# Shaping a nanobody against cysteine dioxygenase

A histidine in a surface loop marks one side of this site on an alphaproteobacterial cysteine dioxygenase, near a group of arginines and aromatic residues. All structures and outcomes described here came from computation, not experiment.

Target sequence: MTVTLESLADEIRTALTSDPGPGGKDTVCKIVSKALLDKEFVAAHLKDRADGEHPREVLFEDPDLGFCICGHVYAGSAHGEPHDHGSSWAIYGQATGETEMTDWKIVKQGSDAQPKLVEKERTYTLVPGDAHFYDVGDVHSPSREAPVKLIRIEGANLDEVQRSNIKAA

Starting nanobody: QVQLVESGGGLVQAGGTLKLSCAASGSTSSIRYMAWYRQAPGKQRELVASIDSFPMRSYADSVKGRFTISKDNAENTLYLRMNSLKPEDTAVYYCKAITTVSGTNYDYWGQGTQVTVSS

The predicted pose of the binder on its target:
Amino acid sequence: MTVTLESLADEIRTALTSDPGPGGKDTVCKIVSKALLDKEFVAAHLKDRADGEHPREVLFEDPDLGFCICGHVYAGSAHGEPHDHGSSWAIYGQATGETEMTDWKIVKQGSDAQPKLVEKERTYTLVPGDAHFYDVGDVHSPSREAPVKLIRIEGANLDEVQRSNIKAA
Amino acid sequence: QVQLVESGGGLVQAGGTLKLSCAASGSTSSIRYMAWYRQAPGKQRELVASIDSFPMRSYADSVKGRFTISKDNAENTLYLRMNSLKPEDTAVYYCKAITTVSGTNYDYWGQGTQVTVSS
């Protein structure tokens, strides 16, 4: 297998252009899962990080569609609060380690001044090779007890996207 | 440019509680990662807890279950609530922030605040 960042980006662009809806994201999940099997690709782009280094790197940003390929590396345990990705979607591709993911349901819609209130709905494990799609508005929280490496596909660069105000009920 | 100012340190008895604050000012909208470090006399600075923009929280094993990191985005203030303090928690505590501007990361550090835990 000879996955490169450029070939991955090209396959993703083709899938999203061919189907901009959820079916296209399902296709991107399969493309990402295949790339995660390429150990040289993973090693080249998801380097180990020291404690205290920023876990996130934007590896590629598509000039036409605006999607990003990002690497996330957490050197130890890490636990997330329930969140969404604002106006963007994302795909989590598990490269090494495991993530326990919790999906949350919205039980009270928020406003500019008040958070959305959410309750746990389900918990599942992402293992190496898994890719999972989170659409706009999907609320989830990752939990990791040991080091992990991820490839993420983001509909827009999440460094530039405002997130929703969310609180566990 | 980001400036970080820590506060809330002091002398406390073992078993006690402190809450540290780190007020961020300047170009705070570019902050993507914040952390607390500490440095005891004669030791290297070590990571205590961190929070990123998602947010994901991480803790050193030595403080898990006793310390809680949080951030108030409206006030641009990072907190560290320290419960069940031990003499070995005695150190200068530093706030760190990482900004990302046009794909480049920049590190910023506060001046530190002393925490002393007496037995």

Residues are numbered sequentially along each chain, not by an antibody scheme, and belong to the nanobody unless marked as the target's. Each step modified the best design so far, called the parent.

## Step 1: G103N

G103, in CDR3, had no steady contact with the target. With G103N in place, predicted binding was stronger than the parent's. The asparagine formed a hydrogen bond to the backbone of target V58, although P55 lost its backbone bond to target E81. The amide probably helped by reaching a strand that glycine could not. This variant became the parent.

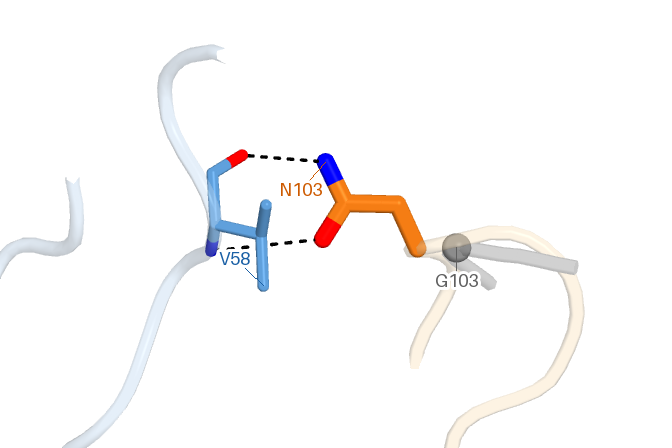
G103N beside target V58, with the old residue in gray, the new side chain in orange and the target in blue. Dashes in these pictures mark polar contacts in a single prediction; some don't hold up in repeat predictions, and the text doesn't count them.

## Step 2: F54R

F54, in CDR2, packed against target R56, H72, R152, L158 and R163. F54R was predicted to make the nanobody bind far worse. It put a positive charge close to those target arginines, so repulsion probably compounded the loss of ring packing. The parent was kept.

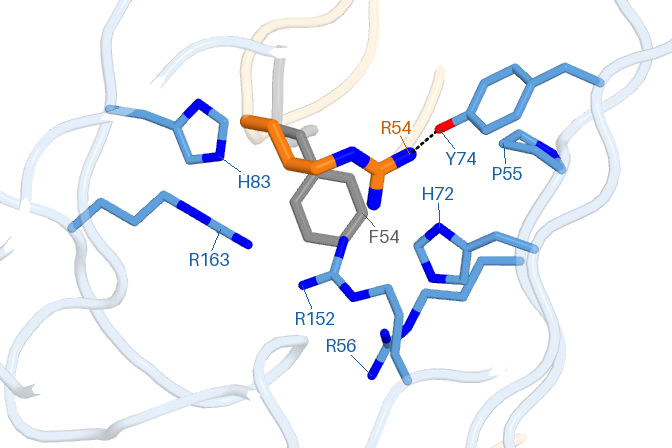
F54R among target R56, H72, R152 and R163.

## Step 3: R32Q, F54I and K96R

R32, in CDR1, formed a salt bridge with target D159, F54 lay among the target arginines, and K96, in CDR3, bonded to the backbone of target G52. The computed verdict on replacing them was destabilizing, and the variant was dropped. Q32 still touched target D159 but without the charge pairing, I54 packed only on target H83, and R96 had no steady partner. Any of these losses could have contributed.

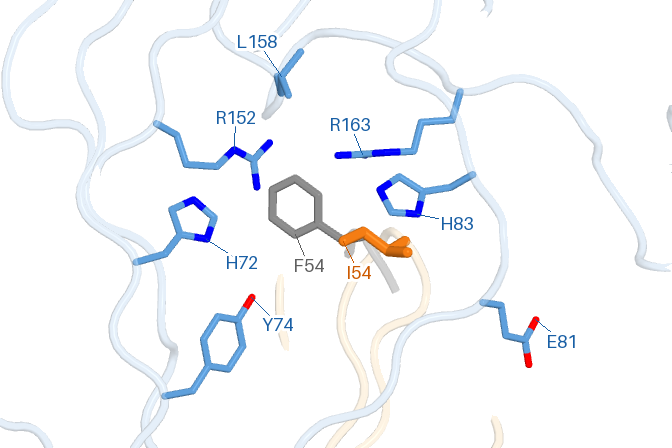
F54I near target H72, H83, R152 and R163.

## Step 4: F54W and S58Q

Alongside the packing of F54, its CDR2 neighbor S58 supplied a hydrogen bond to the backbone of target S77. With F54W and S58Q in place, predicted binding was about the same, so the parent stayed. Tryptophan kept the phenylalanine's partners, suggesting room for a larger flat ring, while Q58 packed on target Y74 and A78. N103 lost its bond to target V58 with no evident net penalty.

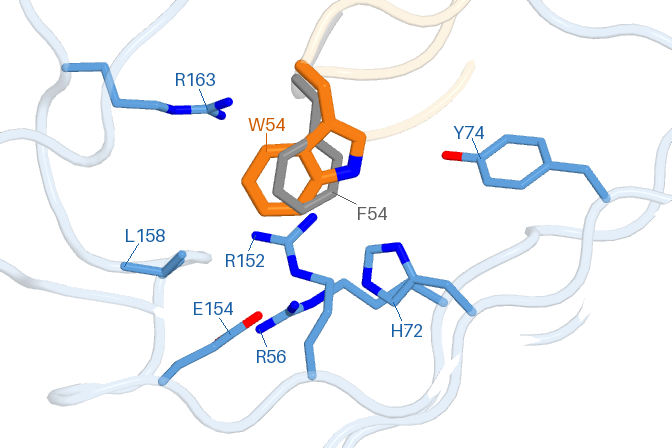
F54W among target R56, H72, R152, L158 and R163.

## Step 5: R32S

R32 engaged target D159 through packing, a backbone hydrogen bond and the salt bridge. In the prediction, R32S made the nanobody bind much as before, and it was not adopted. Serine instead touched and hydrogen-bonded to target H54, the loop histidine. The salt bridge thus seemed replaceable, as ion pairs often are when water competes for the charges.

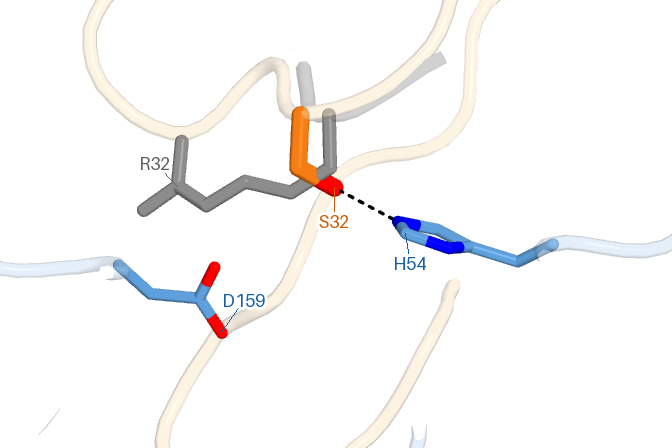
R32S with target H54 and D159.

## Step 6: F54Y, S58K and N103Q

These substitutions altered the ring at 54 and the side chains that bonded to the backbones of target S77 and V58. The computed effect was strongly destabilizing, and the parent remained. No reliable binding arrangement emerged, so the contacts could not identify a cause.

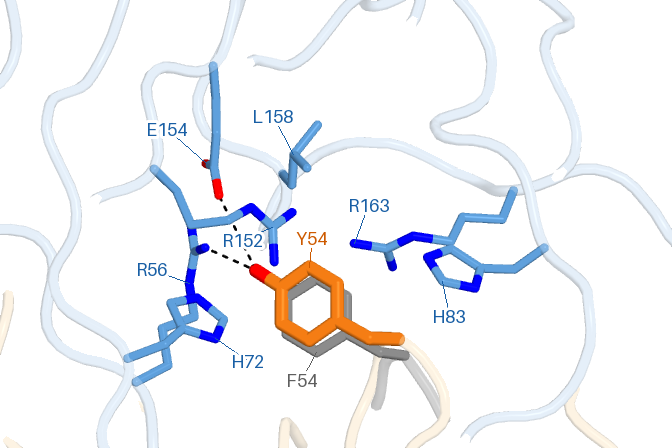
F54Y with target R56, H72, R152 and R163.

## Step 7: F54L and S58L

Leucine replaced both F54, which lay against the target arginines, and S58, which bonded to target S77. With this pair in place, predicted binding was weaker, and neither was kept. L54 still packed on target R56 and H72 but no longer on target R152, L158 or R163, while L58 only rested against target S77. A branched side chain may cover this patch less well than a ring, though the lost serine bond could also have mattered.

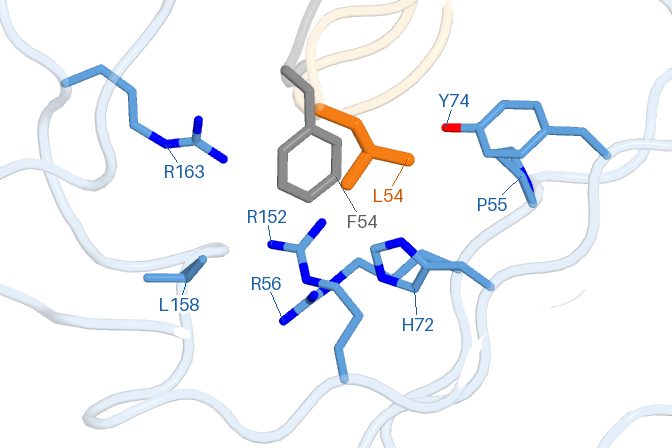
F54L near target R56, H72, R152 and R163.

## Step 8: I98P

I98, in CDR3, packed on target H54. I98P was predicted to make the nanobody bind far worse and was discarded. Proline only grazed the histidine, and N103 lost its bond to target V58. Because proline restricts the backbone and lacks an amide hydrogen, it may have distorted CDR3.

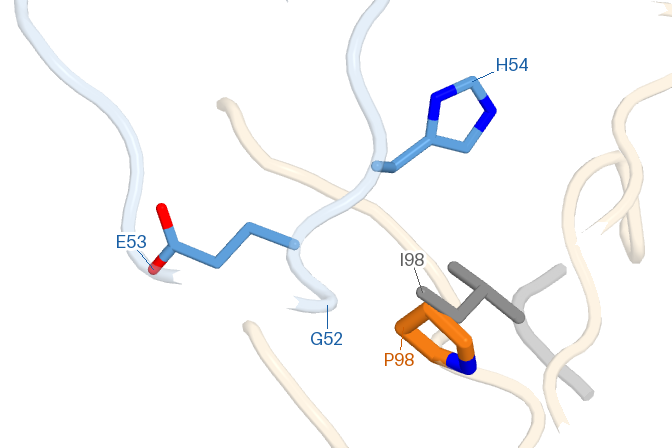
I98P beside target G52, E53 and H54.

## Step 9: Y33E, P55S and M56L

Y33, in CDR1, packed on target G52, H54 and P55. In CDR2, the nanobody's own P55 lightly brushed target H79 to E81, and M56 nestled among target Y74, A78, H79, G80, P142 and R144. The computed verdict was strongly destabilizing, leaving the parent in place. The variant could not be placed on the target with confidence, so the responsible substitution remained unknown.

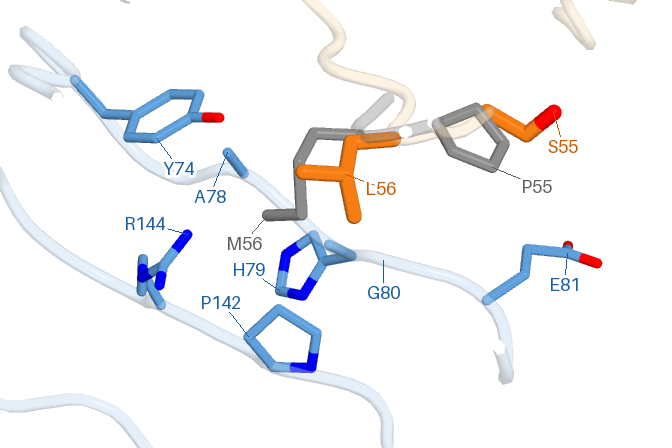
M56L and P55S laid onto the parent's pose, near target Y74, H79, E81 and P142.

## Step 10: F54W, M56W and N105Y

F54 and M56 provided the main CDR2 packing, and N105, in CDR3, touched target H54. With larger aromatics at these positions, predicted binding was far weaker, and the variant was set aside. No dependable complex was obtained. Since W54 had been tolerated in step 4, suspicion fell on the other substitutions or on their combined bulk.

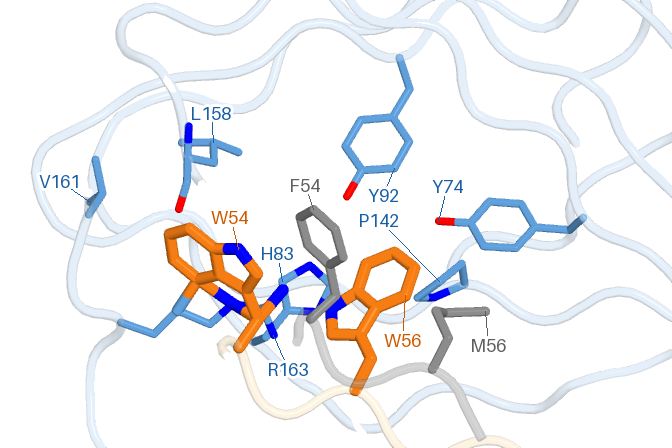
M56W and F54W with target Y74, H83, P142 and R163.

## Step 11: F54Y and N103S

F54 lay among the target arginines, and N103 reached the backbone of target V58. F54Y and N103S were predicted to make the nanobody bind far worse, so the parent stood. Y54 hydrogen-bonded to target R152 but no longer packed on target R56 or L158, while the shorter S103 scarcely reached target V58. The hydroxyl may have displaced the ring, but both tyrosine variants also changed N103, leaving its role uncertain.

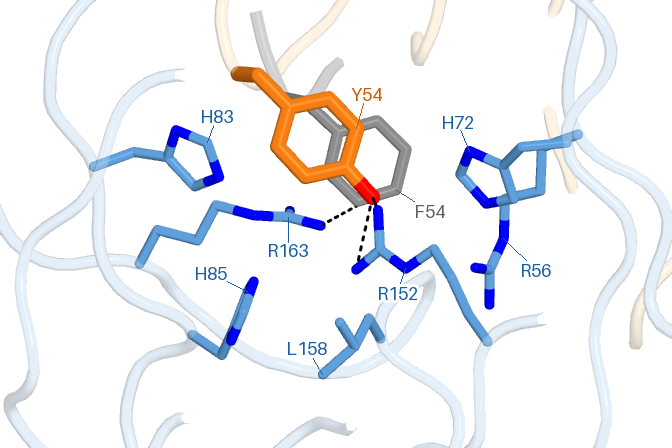
F54Y among target H72, H83, R152 and R163.

## Step 12: Y33L and T100V

Y33 lay across target G52, H54 and P55, while T100, in CDR3, made only glancing contact with target H54 and D159. The computed effect of the pair was stabilizing, and the variant became the parent. L33 touched the loop only lightly, but V100 packed on target H54 and I98 gained contact with target E53. Exchanging threonine's hydroxyl for a methyl plausibly suited the histidine ring, although neither substitution was tried alone.

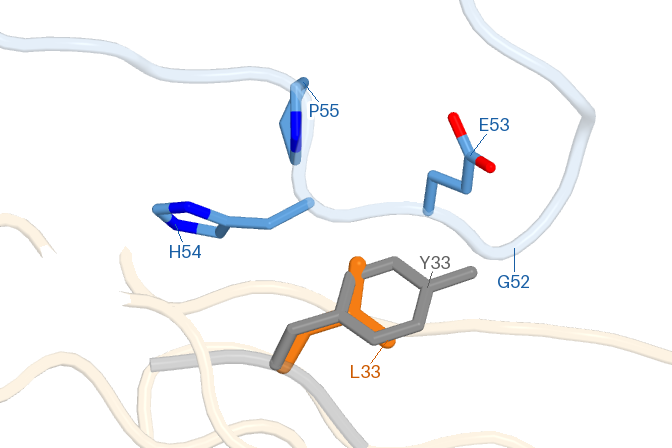
Y33L beside target G52, E53, H54 and P55.

## Step 13: R32P and L33F

In the new parent, R32 touched target H54 and paired with target D159, while L33 skimmed the histidine's loop. With R32P and L33F in place, predicted binding was about the same, and neither was retained. P32 kept the histidine contact and F33 packed along target G52 to P55, but the salt bridge and the V100 packing disappeared. Gains and losses may have canceled.

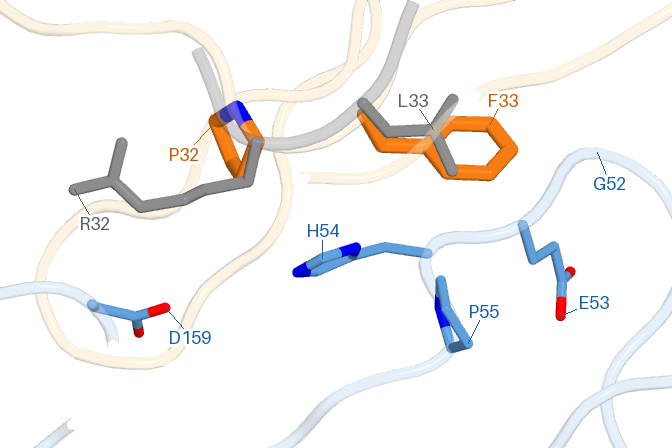
L33F and R32P near target G52, E53, H54, P55 and D159.

## Step 14: R32K, S58G and I98T

R32 contacted target H54 and D159, S58 bonded to target S77, and I98 packed on target E53 and H54. These substitutions were predicted to make the nanobody bind better, and all were carried forward. K32 packed on the histidine without a salt bridge, while G58 and T98 made little contact. The backbone of Y59 now bonded to target S77, and framework K64 released it. Glycine may have let the chain settle closer, but the contacts did not clearly explain the gain.

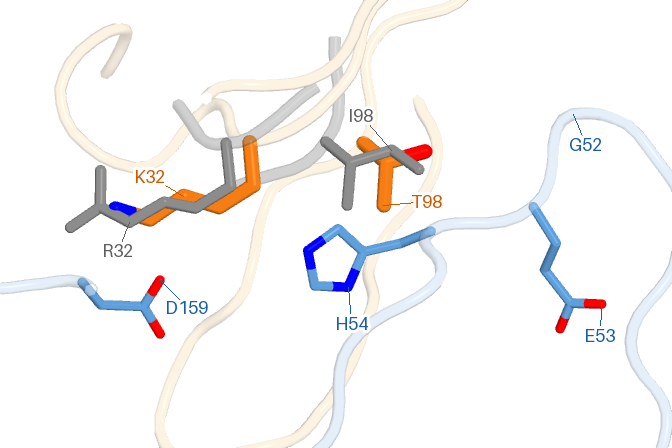
R32K and I98T near target E53, H54 and D159.

## Step 15: M56W

M56 packed among target Y74, A78, H79, G80 and P142. The computed verdict on M56W was strongly destabilizing, and the parent was retained. Tryptophan added packing on target S143 and R144 and a hydrogen bond to target Y74. However, D52 lost its bond to target Y74, Y59 its bond to target S77, and K64 a salt bridge with target E145. The rigid ring probably pushed its neighbors out of position, despite touching more of the target itself.

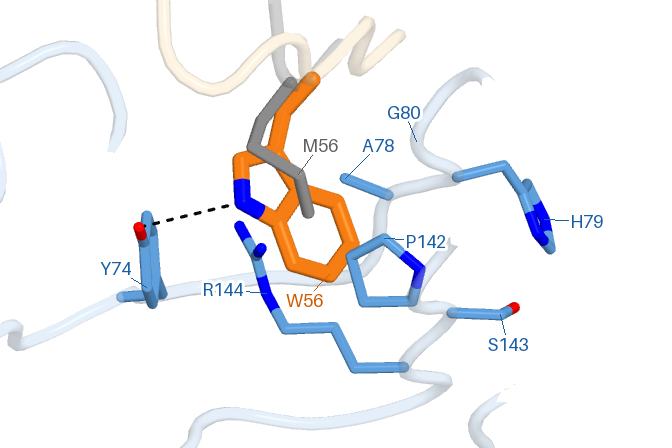
M56W among target Y74, A78, H79, G80, P142 and R144.

## What this target wants from a binder

The best design came from step 14 and carried R32K, Y33L, S58G, I98T, T100V and G103N. Its predicted binding was far stronger than the starting nanobody's, and its interface was modelled with confidence.

Final nanobody: QVQLVESGGGLVQAGGTLKLSCAASGSTSSIKLMAWYRQAPGKQRELVASIDSFPMRGYADSVKGRFTISKDNAENTLYLRMNSLKPEDTAVYYCKATTVVSNTNYDYWGQGTQVTVSS

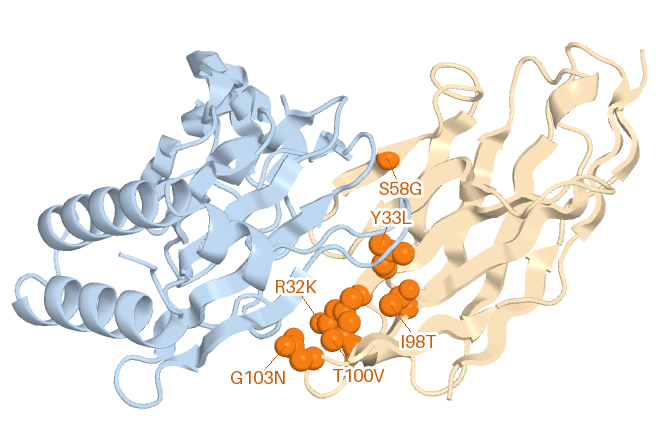
The final complex, with the target in pale blue, the nanobody in pale orange and the changed side chains as orange spheres.

The predictions favored a CDR2 with an uncharged aromatic ring at 54, against target R56, H72 and R163, and a flexible methionine at 56, between target Y74 and P142. Phenylalanine served at 54, and tryptophan was tolerated. Around these anchors, D52 bonded to target Y74, R57 paired with target E81, and backbone hydrogen bonds reached target S77, H79 and R163.

Around target H54, the predictions favored modest nonpolar side chains, with L33 and V100 introduced together, while position 32 accepted varied residues and needed no salt bridge. K96 bonded to the backbone of target G52, and asparagine at 103, the only gain traced to a single substitution, reached that of target V58.

The clearest things to avoid, by these predictions, were positive charge at 54, tryptophan at 56 and proline at 98. Variants with isoleucine, leucine or tyrosine at 54 also lost predicted affinity, though always in company with other substitutions.